Biochemist: The target is dihydroorotase from Bacteroidota.

Target sequence: MKNNILNSVLLFFITAFMYSQSAASNFNVGDVFLIGTVKYNKYKYINFPRANFIIKKGGIANYKNIRGEKVVIIAIEEKNNGKHVATIKLSKPKKFFNSYKYVTVDVHQAIKNKELLRIQE

Starting minibinder: SDEPYELLDEVVERLRAEAEAQGIDAEDELEKRMQIVIYIFDENAGNLSEEQVREILAAFVAEFRRFLNQ

Here is the predicted structure of the unmutated complex.
Amino acid sequence: MKNNILNSVLLFFITAFMYSQSAASNFNVGDVFLIGTVKYNKYKYINFPRANFIIKKGGIANYKNIRGEKVVIIAIEEKNNGKHVATIKLSKPKKFFNSYKYVTVDVHQAIKNKELLRIQE
Amino acid sequence: SDEPYELLDEVVERLRAEAEAQGIDAEDELEKRMQIVIYIFDENAGNLSEEQVREILAAFVAEFRRFLNQ
């Protein structure tokens, strides 16, 4: 028995991430948001890396300092359950915590819970 | 624990070295794919066996090497 099912699902997931760029809701690739302020600086829907991995990469694990930073959506995947997972980066040419260029975010929940804030235009 | 993420880190470093050896600047593609794997590990909340972790990492490696050859 080969492990083709798991490999096929992962390969499909990775490649489908690149294909699923439609505007299924009121956000799109290229949209800019602000990182909001949350209680205890604990983000539930923006998947920031854990502090031990930030430190391992020589970064600064200070979740207070990320507040108010602008981020841009660079890719979106719609999961089977309708959840939209986006990959985001900082709008400035720098890394989250000096260590990670990209993080993932549950976009609908992050907006709903004010972890991501729309920029008024 | 943190073992799957540490193994991912090691795989990422190896693939980075492979891209550099071929003269390919693949940092963006490597980091994007790394975050997808992290998301998969997070979503499964540690319910992955060691074998499943190895299979996910092997699929990541195979896919990234295919990218390098394009």

All structures and binding outcomes here are computed, and none has been measured.

Judge the binder variant Ile38Arg/Glu63Phe: does predicted binding drop?

Structural biologist: No, it climbs sharply, and this becomes the current lead. In binder helix 2, Ile38 has no lasting contact, whereas Arg38 reaches target Pro49. In helix 3, Glu63 lies against target Ile14, while Phe63 meets another aromatic ring, target Phe13. The binder also shifts, bringing its Val37 and Ile40 onto that hydrophobic target helix and separating its Asp9 from target Lys56. Neither mutation can take sole credit.

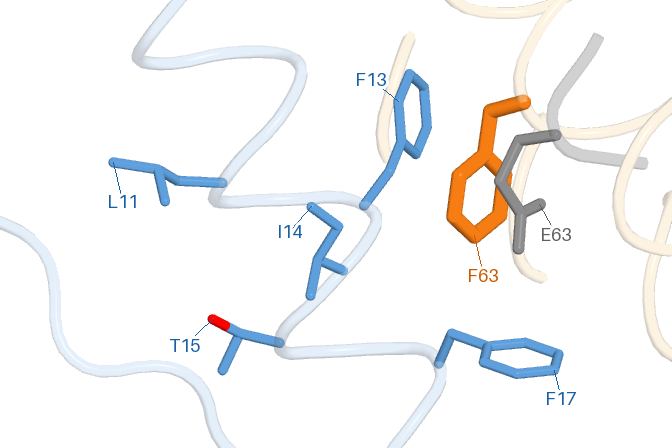
Glu63Phe, with the old side chain gray, the new one orange, and target residues including Phe13, Ile14 and Phe17 blue. The close-ups each come from a single predicted structure, whose polar contacts are dashed; the description keeps to bonds found in a majority of the models.

Biochemist: Can you tell me whether Arg38Asp tends to improve or spoil binding?

Structural biologist: It is predicted to spoil it badly. Arg38 rests on target Pro49, but with aspartate the binder has no reliable placement. A short, acidic side chain probably cannot reach that loop as arginine does.

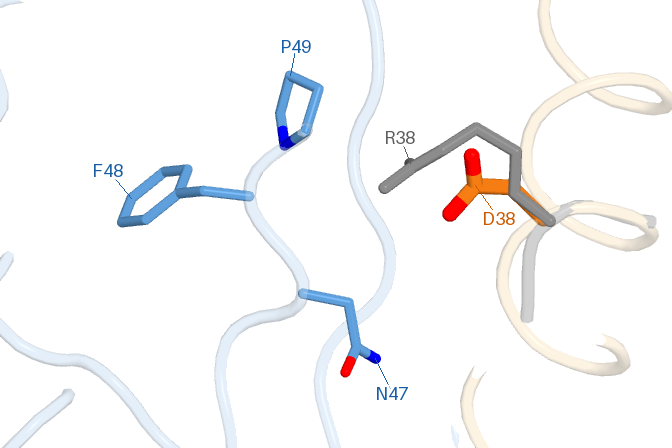
Arg38Asp beside target Asn47, Phe48 and Pro49.

Biochemist: Does Glu31Tyr/Leu48Ser strengthen binding?

Structural biologist: No, predicted binding gets much weaker. In the current lead, Glu31 pairs with target Lys95 and touches target Tyr102, while Leu48, in a binder loop, grazes target Ile5. The variant's position is uncertain, and losing either the charge or the hydrophobic side chain could be responsible.

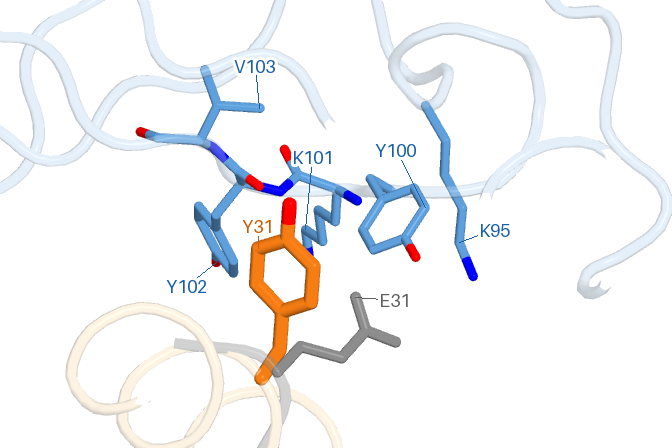
Glu31Tyr overlaid on the current lead's pose, near target Lys95 and Tyr102.

Biochemist: If we make Asp28Leu, do we lose affinity?

Structural biologist: Yes, predicted affinity falls steeply. Asp28 in helix 2 forms a salt bridge with target Lys101 and a hydrogen bond to target Tyr102. Leucine can make neither, which may be why no convincing complex emerges.

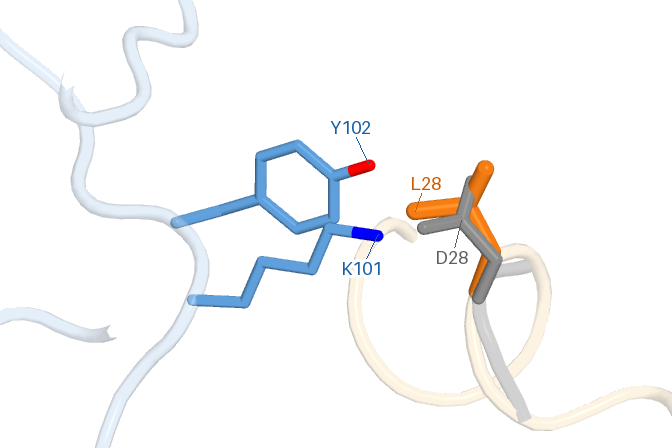
Asp28Leu overlaid on the current lead's pose, beside target Lys101 and Tyr102.

Biochemist: Would swapping the current lead for Lys32Arg/Asn69Gln improve our hit?

Structural biologist: No, it is modelled as a lateral change, so the lead stays. Arg32 in helix 2 lies against target Ile74 and Tyr102 as lysine does, suggesting that either long side chain serves. Position 69 in helix 3 stays out of the interface.

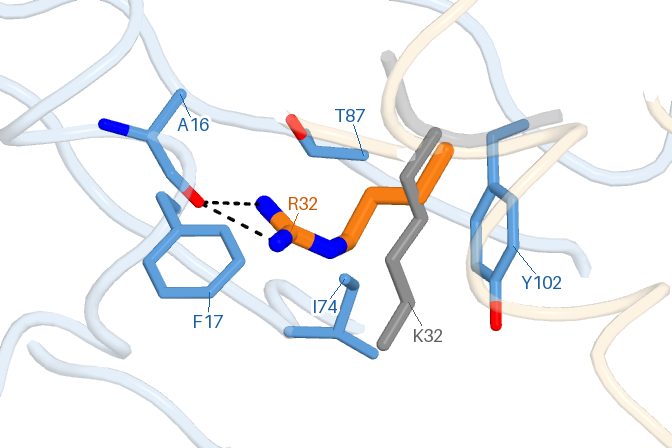
Lys32Arg with target residues including Ile74 and Tyr102.

Biochemist: Judge Tyr5Glu/Glu51Asp: does binding drop?

Structural biologist: Yes, the predicted drop is large. In helix 1, Glu5 keeps tyrosine's contact with target Phe53 and, along with binder Glu3, gains a salt bridge to target Arg50. But binder Asp2 loses its hold on target Arg50, Asn52 and Phe53, and the shorter Asp51 in helix 3 gives up a bridge to target Lys2. New charge pairs may be displacing a better arrangement.

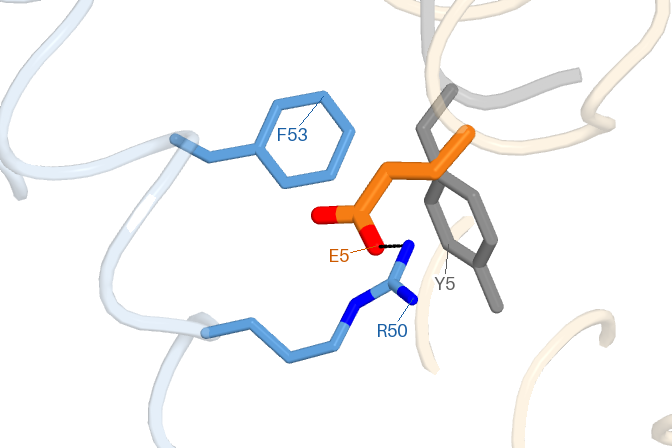
Tyr5Glu beside target Arg50 and Phe53.

Biochemist: Is Asp2Tyr/Glu6Asp likely to improve binding or spoil it?

Structural biologist: The prediction is that it spoils it severely. In helix 1, Asp2 pairs with target Arg50 and hydrogen-bonds to target Asn52, and both it and Glu6 touch target Phe53. The variant cannot be placed with confidence. Losing Asp2's charge is a plausible cause, though Glu6Asp may contribute.

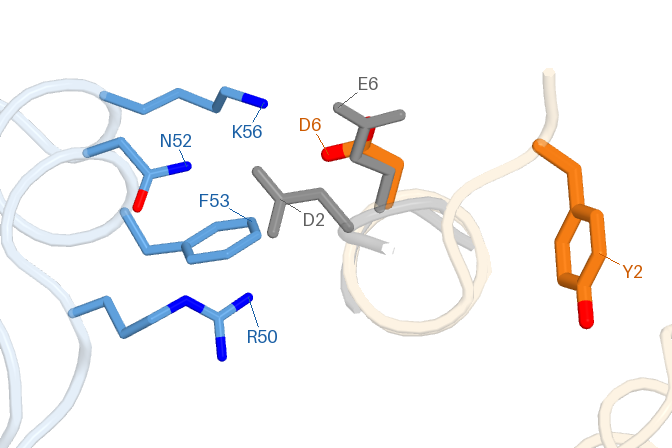
Asp2Tyr/Glu6Asp overlaid on the current lead's pose, near target Arg50, Asn52, Phe53 and Lys56.

Biochemist: Does Ile40Leu/Phe63Glu strengthen binding?

Structural biologist: No, predicted binding stays about the same, and the lead is unchanged. Leu40 in helix 2 keeps target Val9 but loses Phe12, while Glu63 still touches target Phe13. Phe63 thus looks dispensable, hinting that Arg38 matters more to the earlier gain, although Ile40Leu clouds the comparison.

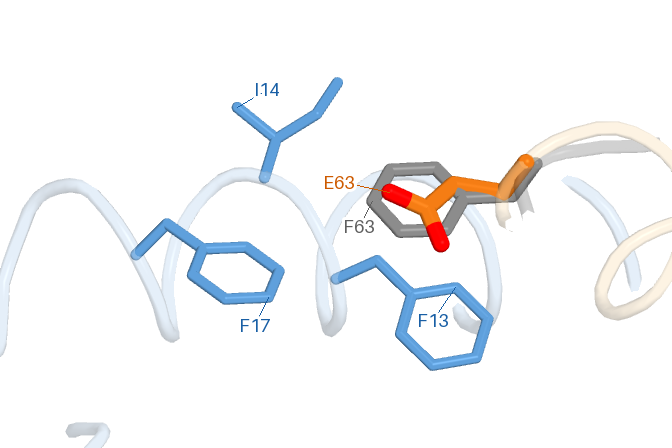
Phe63Glu beside target Phe13, Ile14 and Phe17.

Biochemist: If we make Arg33Phe, do we lose affinity?

Structural biologist: Yes, computed affinity falls a long way. Arg33 in helix 2 lies against target Phe13 and Ala16 and hydrogen-bonds to the Phe13 backbone. Phenylalanine cannot make that bond and only brushes target Phe13 and Phe17, so its ring seems to offer little in return.

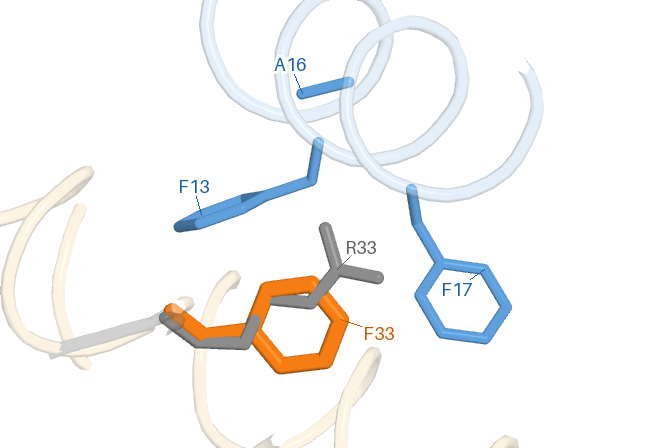
Arg33Phe beside target Phe13, Ala16 and Phe17.

Biochemist: Would Arg33Leu improve on the current lead?

Structural biologist: No, it is a major predicted setback. Leucine does settle against target Phe13 and Phe17, but again the backbone hydrogen bond disappears. Hydrophobic contact alone apparently does not satisfy this position.

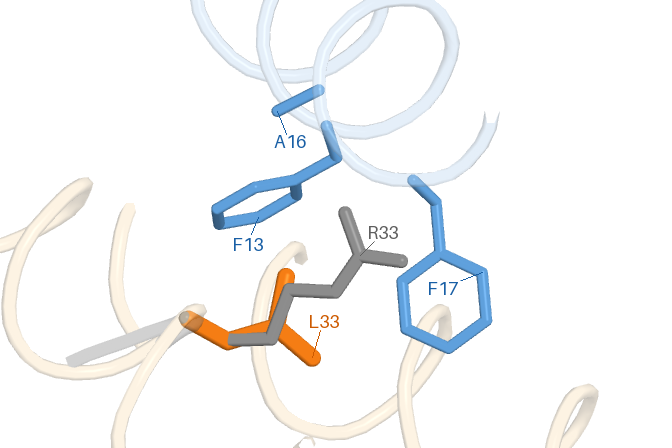
Arg33Leu beside target Phe13, Ala16 and Phe17.

Biochemist: Judge Tyr5Val/Phe63Val: does binding drop?

Structural biologist: Yes, modelled binding drops heavily. Tyr5 normally meets target Phe53, and Phe63 target Phe13, but with valines no dependable pose appears. Valine is smaller and less suited to helices. The apparent tolerance for glutamate at 63 points toward Tyr5Val, without isolating it.

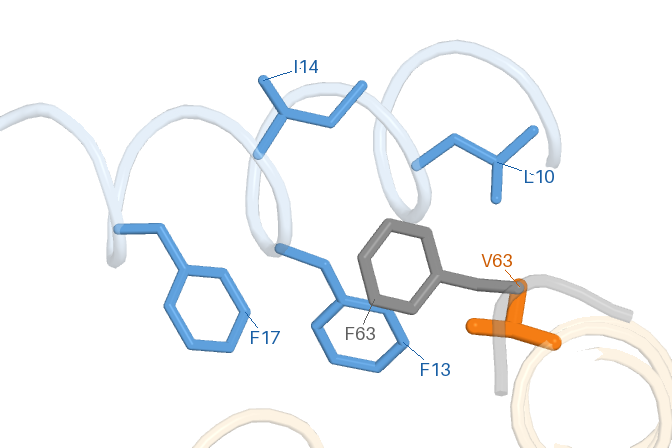
Phe63Val among target Leu10, Phe13, Ile14 and Phe17.

Biochemist: Can you tell me whether Asp2Glu tends to help or hurt?

Structural biologist: It is expected to hurt binding. Glu2 retains the contacts with target Asn52 and Phe53 but loses the salt bridge to target Arg50. The charge is identical, so the extra methylene probably misplaces the carboxylate.

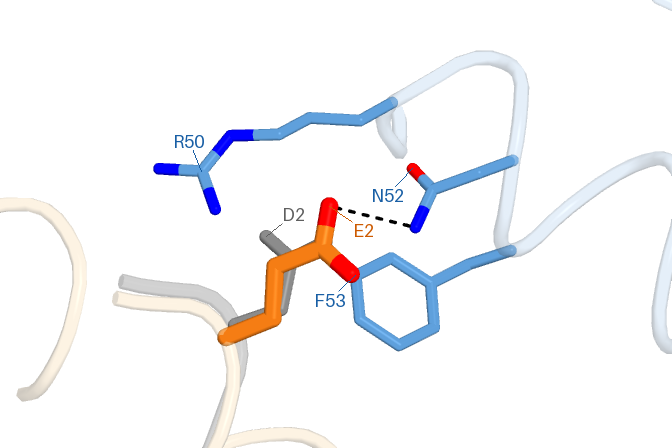
Asp2Glu beside target Arg50, Asn52 and Phe53.

Biochemist: Does Asp2Asn/Arg38Glu strengthen binding?

Structural biologist: No, predicted binding is far weaker. The variant removes the charge facing target Arg50 and reverses the one beside target Pro49. Its placement is too uncertain to show which matters more.

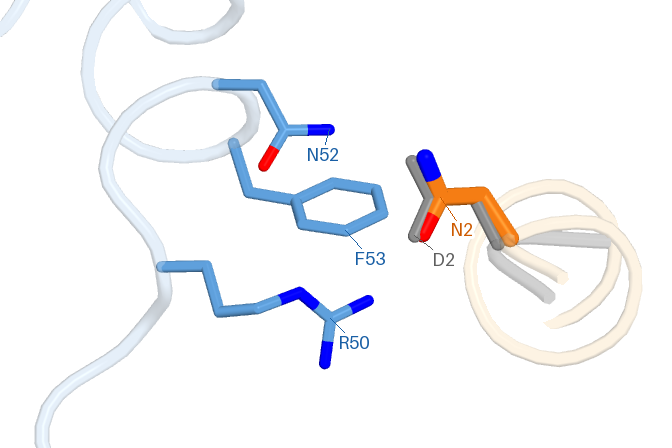
Asp2Asn overlaid on the current lead's pose, near target Arg50, Asn52 and Phe53.

Biochemist: If we make Asp2Leu/Arg38Phe, do we lose affinity?

Structural biologist: Yes, expected affinity falls sharply, and there is no trustworthy pose. Leucine cannot reproduce Asp2's polar bonds to target Arg50 and Asn52, and a rigid ring may fit beside target Pro49 less well than flexible arginine.

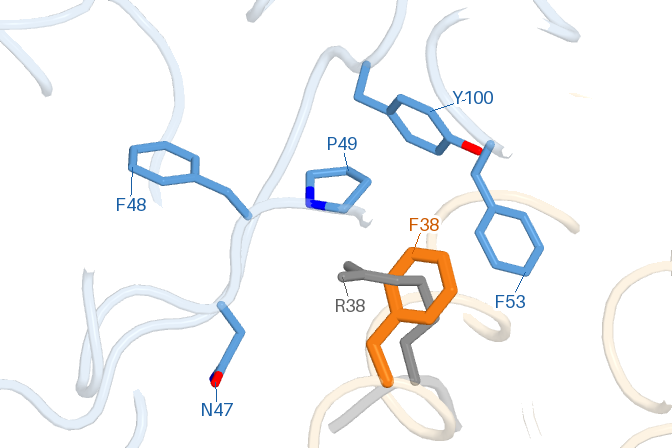
Arg38Phe with target residues including Asn47, Phe48 and Pro49.

Biochemist: Would switching to Asp2Glu/Arg33Asp improve our hit?

Structural biologist: No, it is a predicted setback. Glu2 again loses the bridge to target Arg50, and Asp33 touches target Phe13 without arginine's backbone hydrogen bond. Yet the decline resembles that of Asp2Glu alone. Losing that bond therefore seems insufficient to explain the large penalties for Phe33 and Leu33; the position may prefer a polar residue.

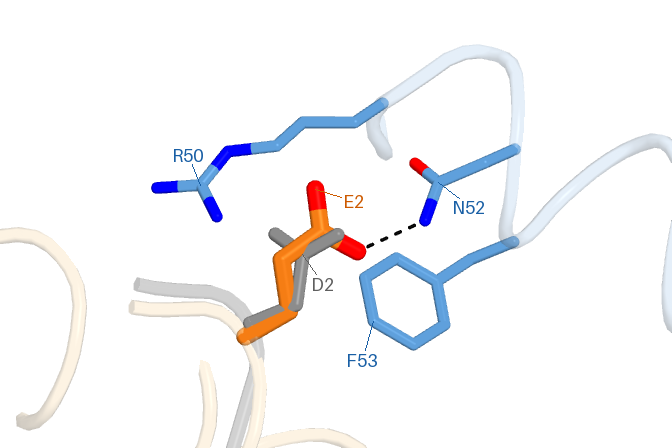
Asp2Glu with target Arg50, Asn52 and Phe53.

Biochemist: Judge Asp42Asn: does binding drop?

Structural biologist: No, predicted binding climbs, and this becomes the current lead. Both side chains, in helix 2, only skim target Asn47, and the variant even loses contacts with target Lys2 and Ile5. Removing a negative charge may help, but the contacts do not explain the gain.

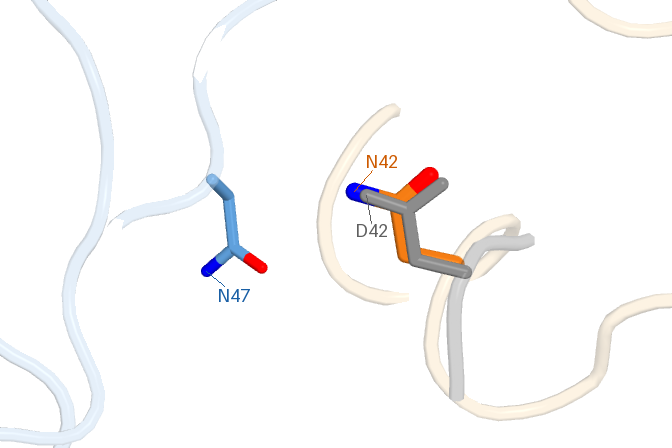
Asp42Asn beside target Asn47.

Biochemist: Does Glu6Leu/Glu55Leu tend to improve binding or spoil it?

Structural biologist: It spoils predicted binding relative to the new lead. Leu6 touches target Phe53 as glutamate does, while Leu55 in helix 3 loses the contact with target Leu6. Added hydrophobicity brings no new partners, and either mutation could account for the loss.

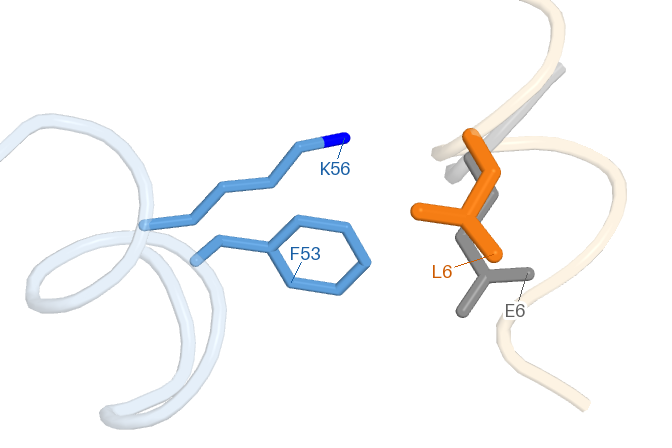
Glu6Leu beside target Phe53 and Lys56.

Biochemist: Does Asp2Asn alone strengthen binding?

Structural biologist: No, computed binding gets much weaker. Asn2 still touches target Phe53, but the salt bridge to target Arg50 becomes a hydrogen bond, and the bond to target Asn52 vanishes. Asparagine is about aspartate's size, so the charge appears important.

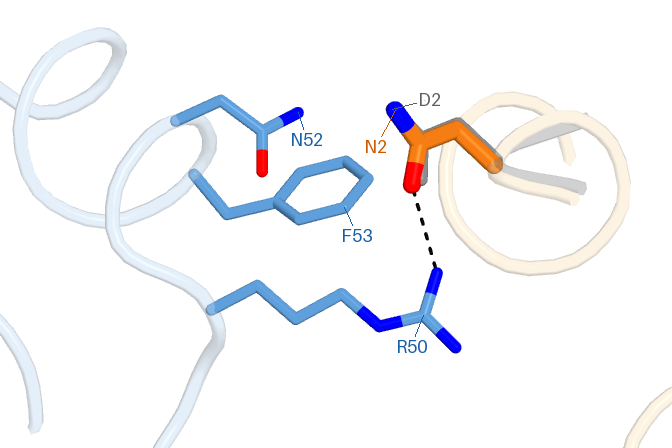
Asp2Asn beside target Arg50, Asn52 and Phe53.

Biochemist: Which design comes out best overall?

Structural biologist: The one carrying Ile38Arg/Asp42Asn/Glu63Phe. It is predicted to bind far better than the start, with a confidently modelled interface.

Final sequence: SDEPYELLDEVVERLRAEAEAQGIDAEDELEKRMQIVRYIFNENAGNLSEEQVREILAAFVAFFRRFLNQ

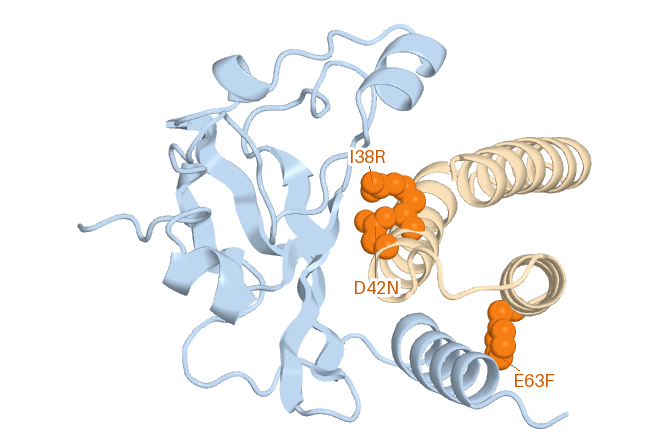
The final complex, with the target pale blue, the binder pale orange, and the side chains changed from the start as orange spheres.

Biochemist: What does this target want from a binder?

Structural biologist: The predictions favor a hydrophobic patch flanked by precisely placed polar groups. They favor aspartate at binder position 2 for target Arg50 and Asn52, and at 28 for target Lys101 and Tyr102. Arginine is preferred at 33 and 38: in the final model, Arg33 hydrogen-bonds to the target backbone at Ala16, and Arg38 at Asn47 and Phe48. Neutral asparagine beats aspartate at 42.

Binder Ile36, Val37, Ile40, Phe60 and Phe63 cover the target helix around Phe13, while binder Tyr39 and Glu43 engage target Lys79, though most of these are untested by mutation. Positions 32, 40, 63 and 69 show some latitude in paired mutations.

The predictions argue against lengthening or neutralizing Asp2, putting an acid at 38, or making 28 or 33 hydrophobic, even though both sit beside aromatic target residues.